The surface to be covered here is a greasy patch with a charged rim. Aliphatic and aromatic side chains offer a binder somewhere to bury hydrophobic groups, but arginines and acidic residues stand close by, so a helix crossing the site has to satisfy charge and polarity as well as fill space. The target is a 3-hydroxyacyl-ACP dehydratase from Desulfobacterales, an enzyme of the family that removes water from intermediates in fatty acid synthesis. The binder is a small helical protein of 89 residues. Both the structures and the effects described below come from calculation, based on how the modelled interfaces score; no experiment has tested them.

The target chain reads: MNIEDLLPHRGRMRLIDTILEVDQAHAVTEATVAAQWPLTTAQGASPLVLIELAAQTAGVCFGWQELQKPVDLRDAARGWLVGVKKALFHIDRISFPSCIVTRTQTFLQVEQYKEIVATASLGERTIAEIHLQVLQADQSAFHDPAD

The binder starts as: NDEFDRLFERLEELREKADELLPEFAENGNERLARILEILIRIIDDLIEFVKRIKESDDPDKDEVIWILQLMVNRMEAFLEEIEKFSKR

Co-folded model of the target and the binder:
Amino acid sequence: MNIEDLLPHRGRMRLIDTILEVDQAHAVTEATVAAQWPLTTAQGASPLVLIELAAQTAGVCFGWQELQKPVDLRDAARGWLVGVKKALFHIDRISFPSCIVTRTQTFLQVEQYKEIVATASLGERTIAEIHLQVLQADQSAFHDPAD
Amino acid sequence: NDEFDRLFERLEELREKADELLPEFAENGNERLARILEILIRIIDDLIEFVKRIKESDDPDKDEVIWILQLMVNRMEAFLEEIEKFSKR
């Protein structure tokens, strides 16, 4: 089964290799940095790519939430990265190959707006701390709760 | 340079669209989407200021920053297209 079939067609690249943990608000993934990743040179990858890796890891929660629904009620739920409140990097470049463990946790939720805190690690070393702003949408996202 | 100018234009267009939609949802009683649009407007304003600052800077990572900004703007455009479907008179 090719997980890449889940990525948007317009050149959006799936970075995640393995989902280690997932639930309603938390996800942990593994990804090996490779030369085909965005923002790469012969010297490795820019740590800015970890922002997209964190967003994809948070998006695993959105897919998991849809899987909890009966099949006929599932929708093409999407999460949209719309902002970054904080991105702190403790590494200048990420060499090839590097196995990155990314952890996300929903920090704040107001309706379909979410703020997610993320860390990325090489082994025991934290190399990034990121705070994402995400809009999640499915059909229920746009209905007034009073209805 | 030209990419930063295009990002600025797209962010201004998103800002205008959000400003247009916000009162329509408030008038229709959709307080949840009105609240979400208020939040999005603040994010757009912050990004507009960031684009202005980085355009004038000598930051060596400009091309990498452009990539992330384009990603976020693409997603804001997609989101506003989705919520326009719920704007009714």

In the starting model, helices 2 and 3 of the binder make the contact. Binder residues Leu40, Ile43, Met72 and Met76 gather around target Val82, while Leu33, Phe79, Ile83 and Phe86 meet target Phe142. Around this core, binder Arg32 pairs with target Glu111, Glu64 with target Arg93, and Arg75 with target Glu52, although Arg75 also sits near the like-charged Arg12 of the target. This design is the first baseline.

The first candidate carries the substitution Arg32 to Gln, on helix 2, and is computed to be unfavorable. In the baseline, Arg32 lies against target Glu111 and forms a salt bridge with it. Gln32 makes only marginal contact with Glu111, Gln112, Ser140 and Ala141. The likely reason is the lost charge pairing, since glutamine is polar but neutral. The baseline stays as it was.

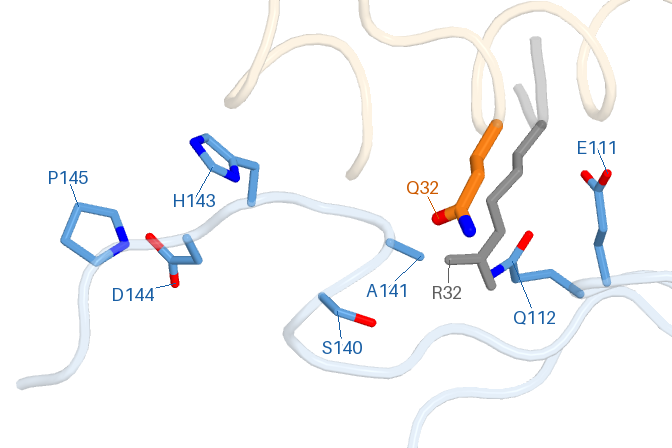
Close-up of Arg32 to Gln, with the old side chain in gray, the new one in orange and target residues including Glu111, Gln112, Ser140 and Ala141 in blue. Dashes in these pictures mark polar contacts in a single prediction; some don't hold up in repeat predictions, and the text doesn't count them.

The same position is tested with Arg32 to Val, and this is computed to be strongly unfavorable. Val32 still touches target Glu111, but it cannot form the salt bridge that Arg32 makes. A short hydrophobic side chain beside an acidic residue probably leaves that charge without a partner. The baseline is again retained.

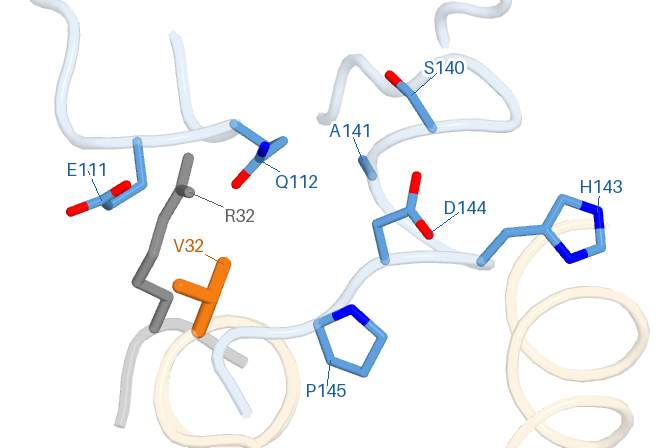
Close-up of Arg32 to Val, with target residues including Glu111, Gln112, Ser140 and Ala141.

Next comes Leu33 to Ala, one position along helix 2. Its computed effect is neutral, so the baseline does not change. Leu33 rests against target Phe142, and the smaller Ala33 still reaches that ring. Binder Phe86 also picks up a contact with target Gln139. The retained contact with Phe142 may explain why trimming the side chain costs so little.

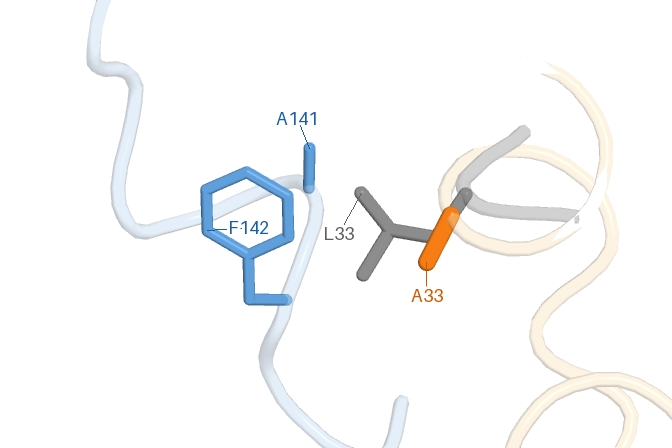
Close-up of Leu33 to Ala, with target residues Ala141 and Phe142.

A double candidate combines Gly29 to Tyr, in the loop before helix 2, with Met72 to Thr, on helix 3. Together they are computed to be strongly unfavorable, and the baseline stands. Gly29 has no steady target contact, whereas Tyr29 lies against target Asp147. Met72 covers Leu81, Val82 and Gly83 of the target, while Thr72 keeps only Val82. Elsewhere, binder Leu40 gains Leu135 and Arg32 loses its packing against Glu111. The smaller, more polar threonine plausibly weakens the greasy contact, but the pair was tested together, so the loss cannot be assigned to either substitution.

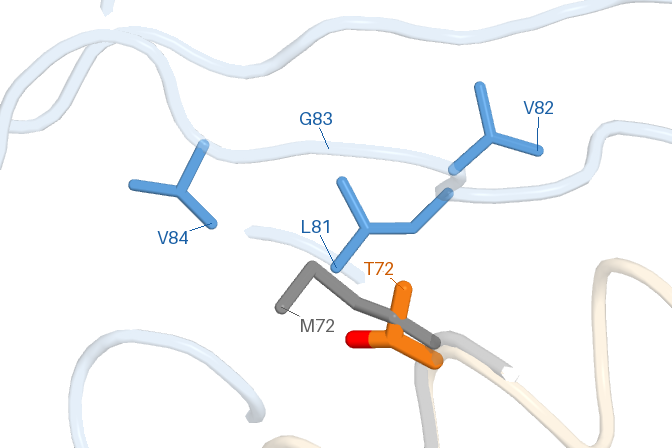
Close-up of the Met72 to Thr part of this candidate, with target residues Leu81, Val82, Gly83 and Val84.

At the middle of helix 2, Ile43 to Ala is computed to be unfavorable and is not carried forward. Ile43 fills space against target Val82 and Gln133. Ala43 has only a slight contact with Val82, and binder Met72 loses its own contact with the same valine. The simplest inference is that alanine is too small to fill this part of the interface.

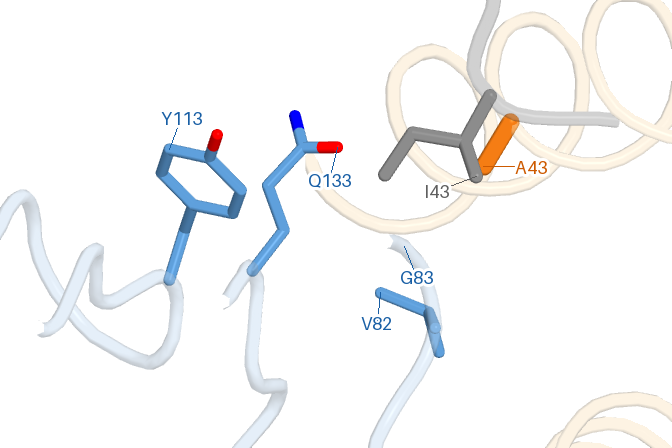
Close-up of Ile43 to Ala, with target residues Val82, Gly83, Tyr113 and Gln133.

Attention moves to the loop leading into helix 2, with Asn30 to Pro. This substitution is computed to be favorable, and the design that carries it becomes the new baseline. Asn30 has little contact with target Phe142, while Pro30 rests against both Phe142 and His143. The salt bridge between binder Arg32 and target Glu111 is no longer present, and binder Arg75 no longer sits close to target Arg12. The added nonpolar contact from proline may account for the gain, with relief of the like-charge approach as another possible contribution.

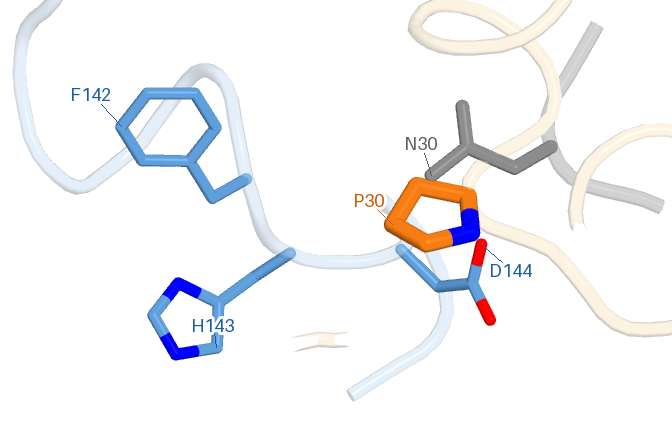
Close-up of Asn30 to Pro, with target residues Phe142, His143 and Asp144.

On the Pro30 baseline, Leu47 to Phe in helix 2 is computed to be strongly unfavorable, and the baseline holds. Leu47 is at the edge of the contact, just reaching target Val82; Phe47 has no steady contact with the target at all. Changes spread to its neighbors. Binder Leu40 trades Val82 for Leu135, Glu64 loses its packing against Leu39 and Ser46, Val65 gains Leu48, and Arg75 again comes close to target Arg12. The larger ring probably does not fit without disturbing the surrounding contacts.

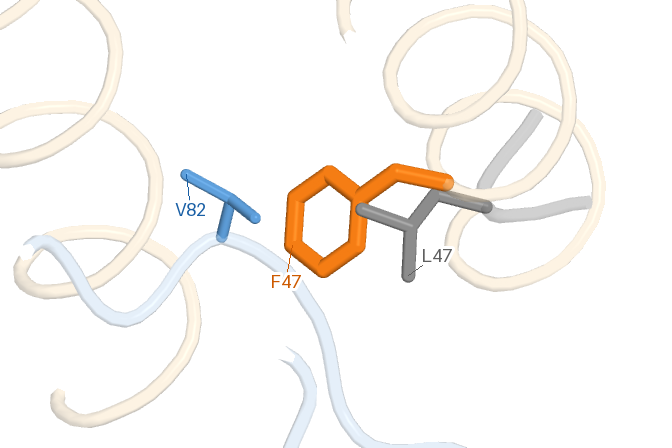
Close-up of Leu47 to Phe, with target residue Val82.

Glu64, near the start of helix 3, is replaced in the candidate Glu64 to Val. The computed result is strongly unfavorable, leaving the baseline in place. Glu64 contacts target Leu39 and Ser46, hydrogen-bonds to Ser46 and forms a salt bridge with Arg93. Val64 keeps the two packing contacts and adds Leu48, but it has neither polar interaction. Binder Asp61 gains a hydrogen bond to Ser46, which evidently does not make up the difference. Losing the negative charge opposite Arg93 is the likely cost.

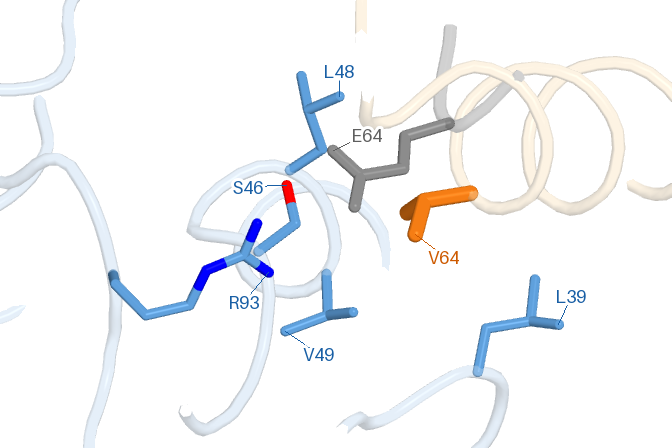
Close-up of Glu64 to Val, with target residues Leu39, Ser46, Leu48, Val49 and Arg93.

Back on helix 2, Ile43 to Phe goes in the opposite direction from the earlier alanine, toward a larger side chain. It is computed to be strongly unfavorable, and the baseline is kept. Phe43 holds the contacts of Ile43 with target Val82 and Gln133 and adds Tyr113. However, binder Leu40 loses Val82, binder Ile83 loses Phe142, and binder Arg75 returns to the neighborhood of target Arg12. More contact at position 43 thus comes with losses around it, which suggests that the ring is too large for this spot.

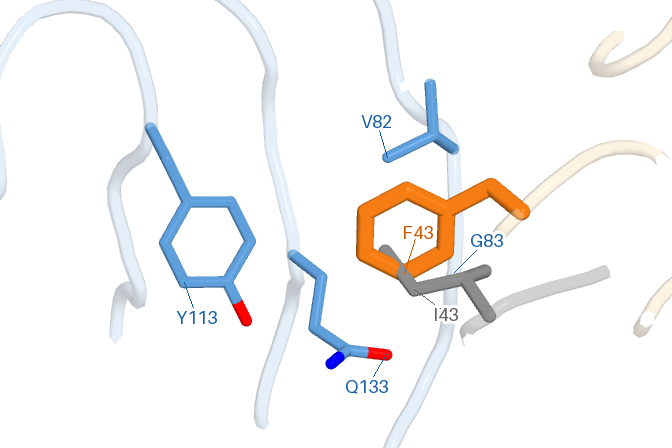
Close-up of Ile43 to Phe, with target residues Val82, Gly83, Tyr113 and Gln133.

Glu64 to His offers a polar replacement at a position already tested with valine. This too is computed to be strongly unfavorable, so the baseline remains. His64 lies against target Leu39, Ser46 and Leu48 and retains the hydrogen bond to Ser46. What disappears is the salt bridge to target Arg93. Because the hydrogen bond survives, the result points more toward the lost charge pairing than toward a simple loss of polarity.

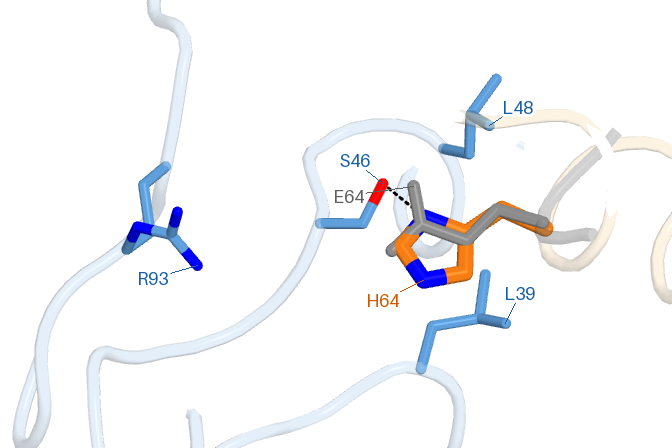
Close-up of Glu64 to His, with target residues Leu39, Ser46, Leu48 and Arg93.

On helix 3, Arg75 to His is computed to be favorable and joins Pro30 in the new baseline. Arg75 forms a salt bridge with target Glu52 and lies against Trp80 and Leu81. His75 gives up the salt bridge, keeps Trp80 and Leu81, adds packing against Arg12, and forms a hydrogen bond to the backbone of Leu81. A smaller aromatic, polar side chain may suit this mixed surface better than a long charged one, particularly with target Arg12 nearby.

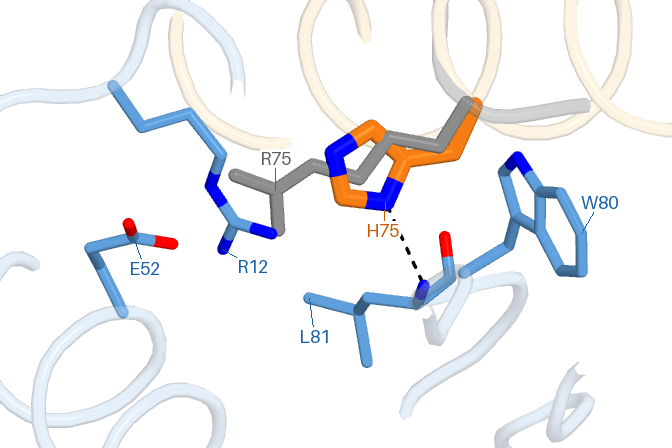
Close-up of Arg75 to His, with target residues Arg12, Glu52, Trp80 and Leu81.

Another double candidate joins Arg32 to Met, on helix 2, with Phe86 to Trp, near the end of helix 3. The combination is computed to be unfavorable and is set aside. In the current baseline, Arg32 contacts target Glu111 and Ala141 and hydrogen-bonds to the backbone of Ala141. Met32 contacts Glu111, Gln112 and Ala141 without that hydrogen bond. Trp86 loses the contact of Phe86 with His143 but keeps Phe142 and gains a hydrogen bond to its backbone. Methionine's inability to replace arginine's polar interaction is a plausible factor, yet the two effects are not separated.

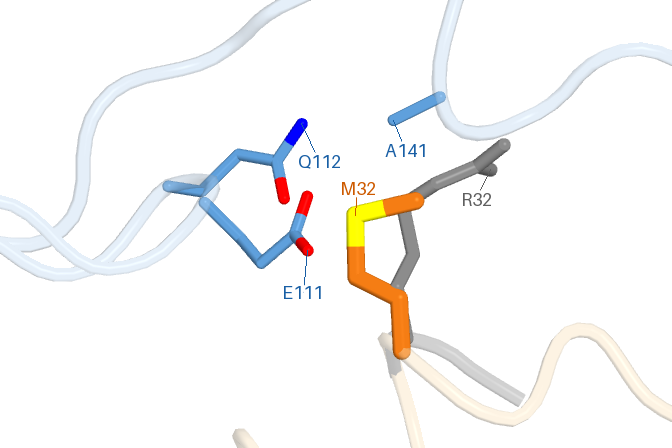
Close-up of the Arg32 to Met part of this candidate, with target residues Glu111, Gln112 and Ala141.

Glu64 to Ile places a branched hydrophobic residue on helix 3, and is computed to be strongly unfavorable. The baseline does not move. Ile64 contacts target Leu39, Ser46 and Leu48, but the hydrogen bond to Ser46 and the salt bridge with Arg93 are both gone. As with valine and histidine, the missing negative charge is the likely problem, and additional contact with Leu48 does not compensate.

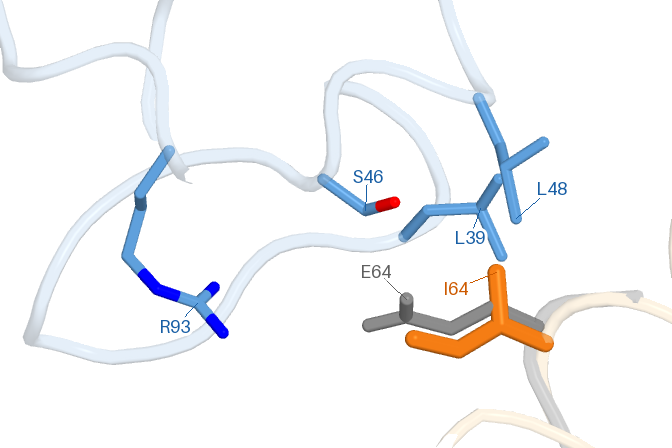
Close-up of Glu64 to Ile, with target residues Leu39, Ser46, Leu48 and Arg93.

Phe8 to Leu, on helix 1, is computed to be neutral and leaves the baseline unchanged. Neither side chain has a steady contact with the target, which is consistent with the absence of a clear effect on the interface.

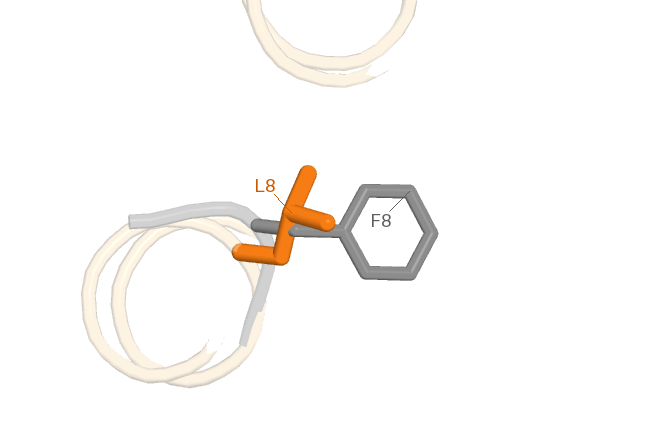
Close-up of Phe8 to Leu, with no target residue close enough to be drawn.

At the binder's C-terminal end, Arg89 to Gln likewise comes out as computed to be neutral, and the baseline is retained. Neither residue holds a steady contact here, so removing the positive charge has no evident local consequence.

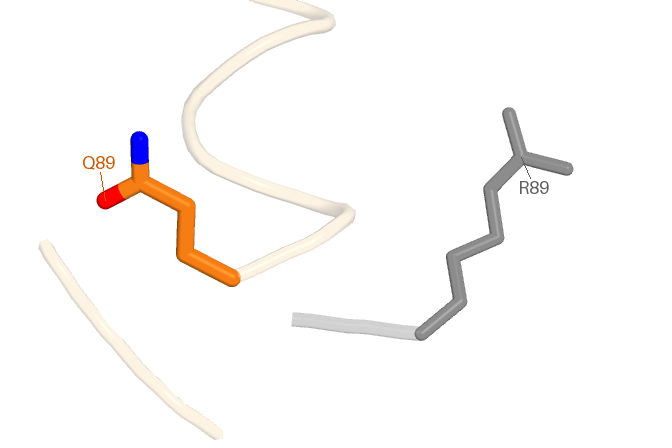
Close-up of Arg89 to Gln, with the old binder laid onto the new pose and no target residue close enough to be drawn.

Ala78 to Ser, on helix 3, is computed to be neutral, and the baseline continues without it. Ala78 has a slight contact with target Trp80. Ser78 instead forms hydrogen bonds to target Arg78 and Trp80. The contacts alone do not explain why these additions bring no predicted benefit.

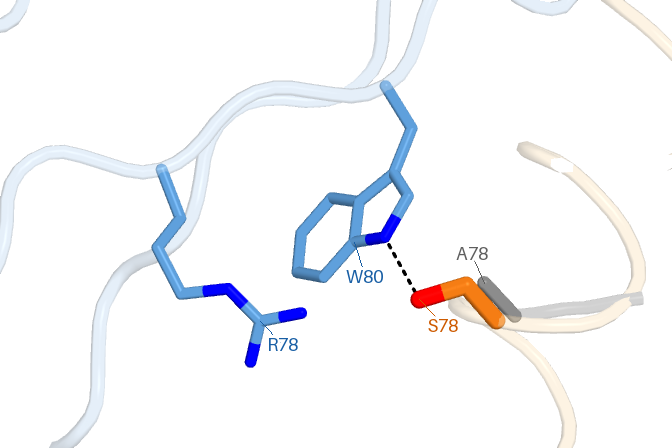
Close-up of Ala78 to Ser, with target residues Arg78 and Trp80.

The next candidate pairs Ile36 to Thr, on helix 2, with Met72 to Ile, on helix 3. The pair is computed to be favorable, and both substitutions enter the new baseline alongside Pro30 and His75. Thr36 contacts the same target residues as Ile36, namely Gln112 and Leu135. Ile72 keeps the contacts of Met72 with Leu81 and Val82 but loses Gly83. A threonine beside polar Gln112 and an isoleucine against aliphatic neighbors are both chemically reasonable, though the gain belongs to the pair and cannot be divided between them.

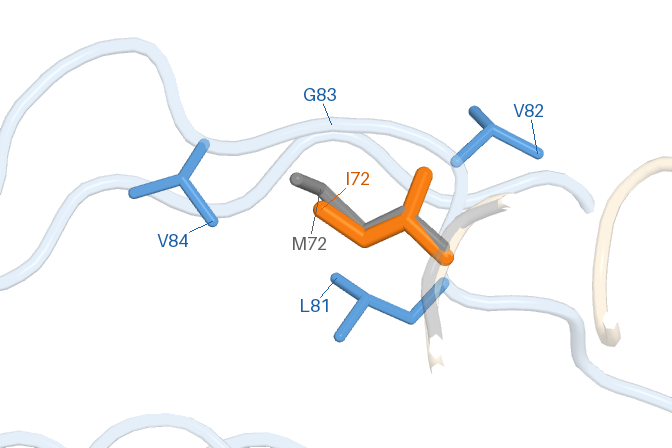
Close-up of the Met72 to Ile part of this candidate, with target residues Leu81, Val82, Gly83 and Val84.

Glu82 to Arg reverses a charge on helix 3. It is computed to be neutral, so Glu82 stays in the baseline. Glu82 forms a salt bridge with target Arg78 and lies against Trp80. Arg82 pairs instead with target Asp75 and contacts Arg78, Trp80 and Phe142, but it also brings two positive charges together at Arg78. The new attraction and the new repulsion may roughly cancel.

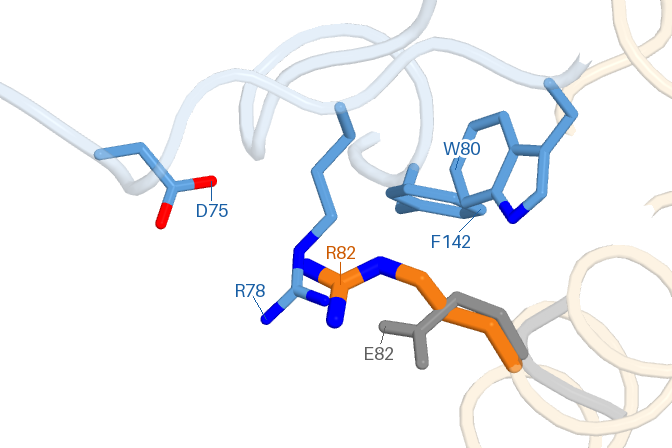
Close-up of Glu82 to Arg, with target residues Asp75, Arg78, Trp80 and Phe142.

Arg32 to Gln returns, now in a changed setting, and is computed to be neutral; the baseline keeps Arg32. Here Arg32 contacts target Glu111 and Ala141 and hydrogen-bonds to the backbone of Ser140 and Ala141. Gln32 contacts Glu111 and Gln112 and hydrogen-bonds to Gln112, as does binder Thr36. In exchange, binder Trp67 loses Glu52 and His75 loses its hydrogen bond to the backbone of Leu81. Glutamine may be better tolerated because, in this baseline, Arg32 has no salt bridge with Glu111 to lose.

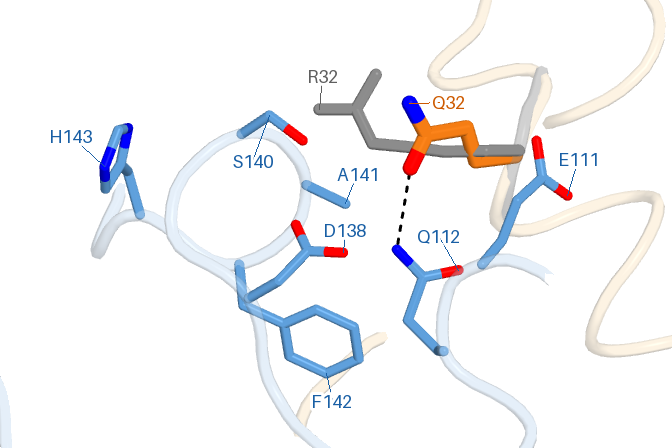
Close-up of Arg32 to Gln in the later baseline, with target residues including Glu111, Gln112, Ser140 and Ala141.

The best design overall therefore combines Pro30, Thr36, Ile72 and His75. Relative to the starting design, it is computed to be strongly favorable, and its interface is modelled with confidence.

The best binder sequence is: NDEFDRLFERLEELREKADELLPEFAENGPERLARTLEILIRIIDDLIEFVKRIKESDDPDKDEVIWILQLIVNHMEAFLEEIEKFSKR

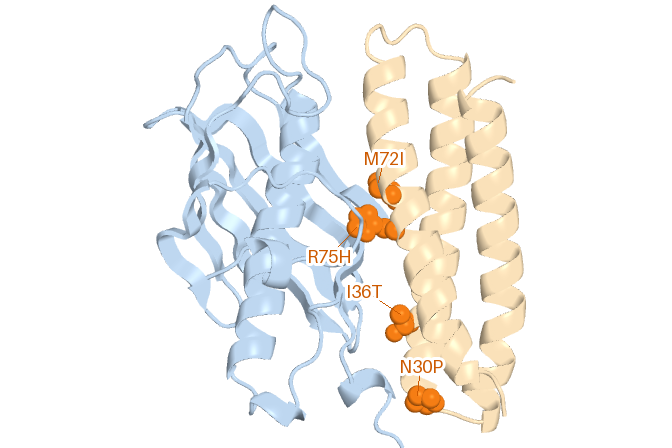
The whole final complex, with the target in pale blue, the binder in pale orange and the side chains that differ from the start shown as orange spheres.

What this target wants, as far as the predictions go, is a hydrophobic core held between well-placed polar contacts. Binder position 43 favors isoleucine: alanine appears too small and phenylalanine too large. Nearby, Leu47 is favored over phenylalanine even though it contributes little direct contact. Position 72 faces target Leu81 and Val82, where an aliphatic side chain makes sense, but both substitutions tried there came with a partner, so that preference is tentative. Leu33 tolerates trimming to alanine.

The clearest polar requirement is at binder position 64. The predictions favor glutamate facing target Ser46 and Arg93; valine, isoleucine and histidine all lose the salt bridge and fare much worse. At position 75, histidine is favored over arginine beside target Arg12, Trp80 and Leu81. Position 32 favors a polar side chain near target Glu111, with arginine the safer choice and glutamine acceptable only in the later setting. Valine is disfavored there, while methionine was tested only with a second substitution.

Proline at position 30 is favored for its contact with target Phe142 and His143. Threonine at position 36 is compatible with Gln112 and Leu135, but its separate contribution is unknown. The main things to avoid are hydrophobic replacements that abandon a charged partner, oversized rings at positions 43 and 47, and the assumption that an added contact or hydrogen bond will by itself improve predicted binding.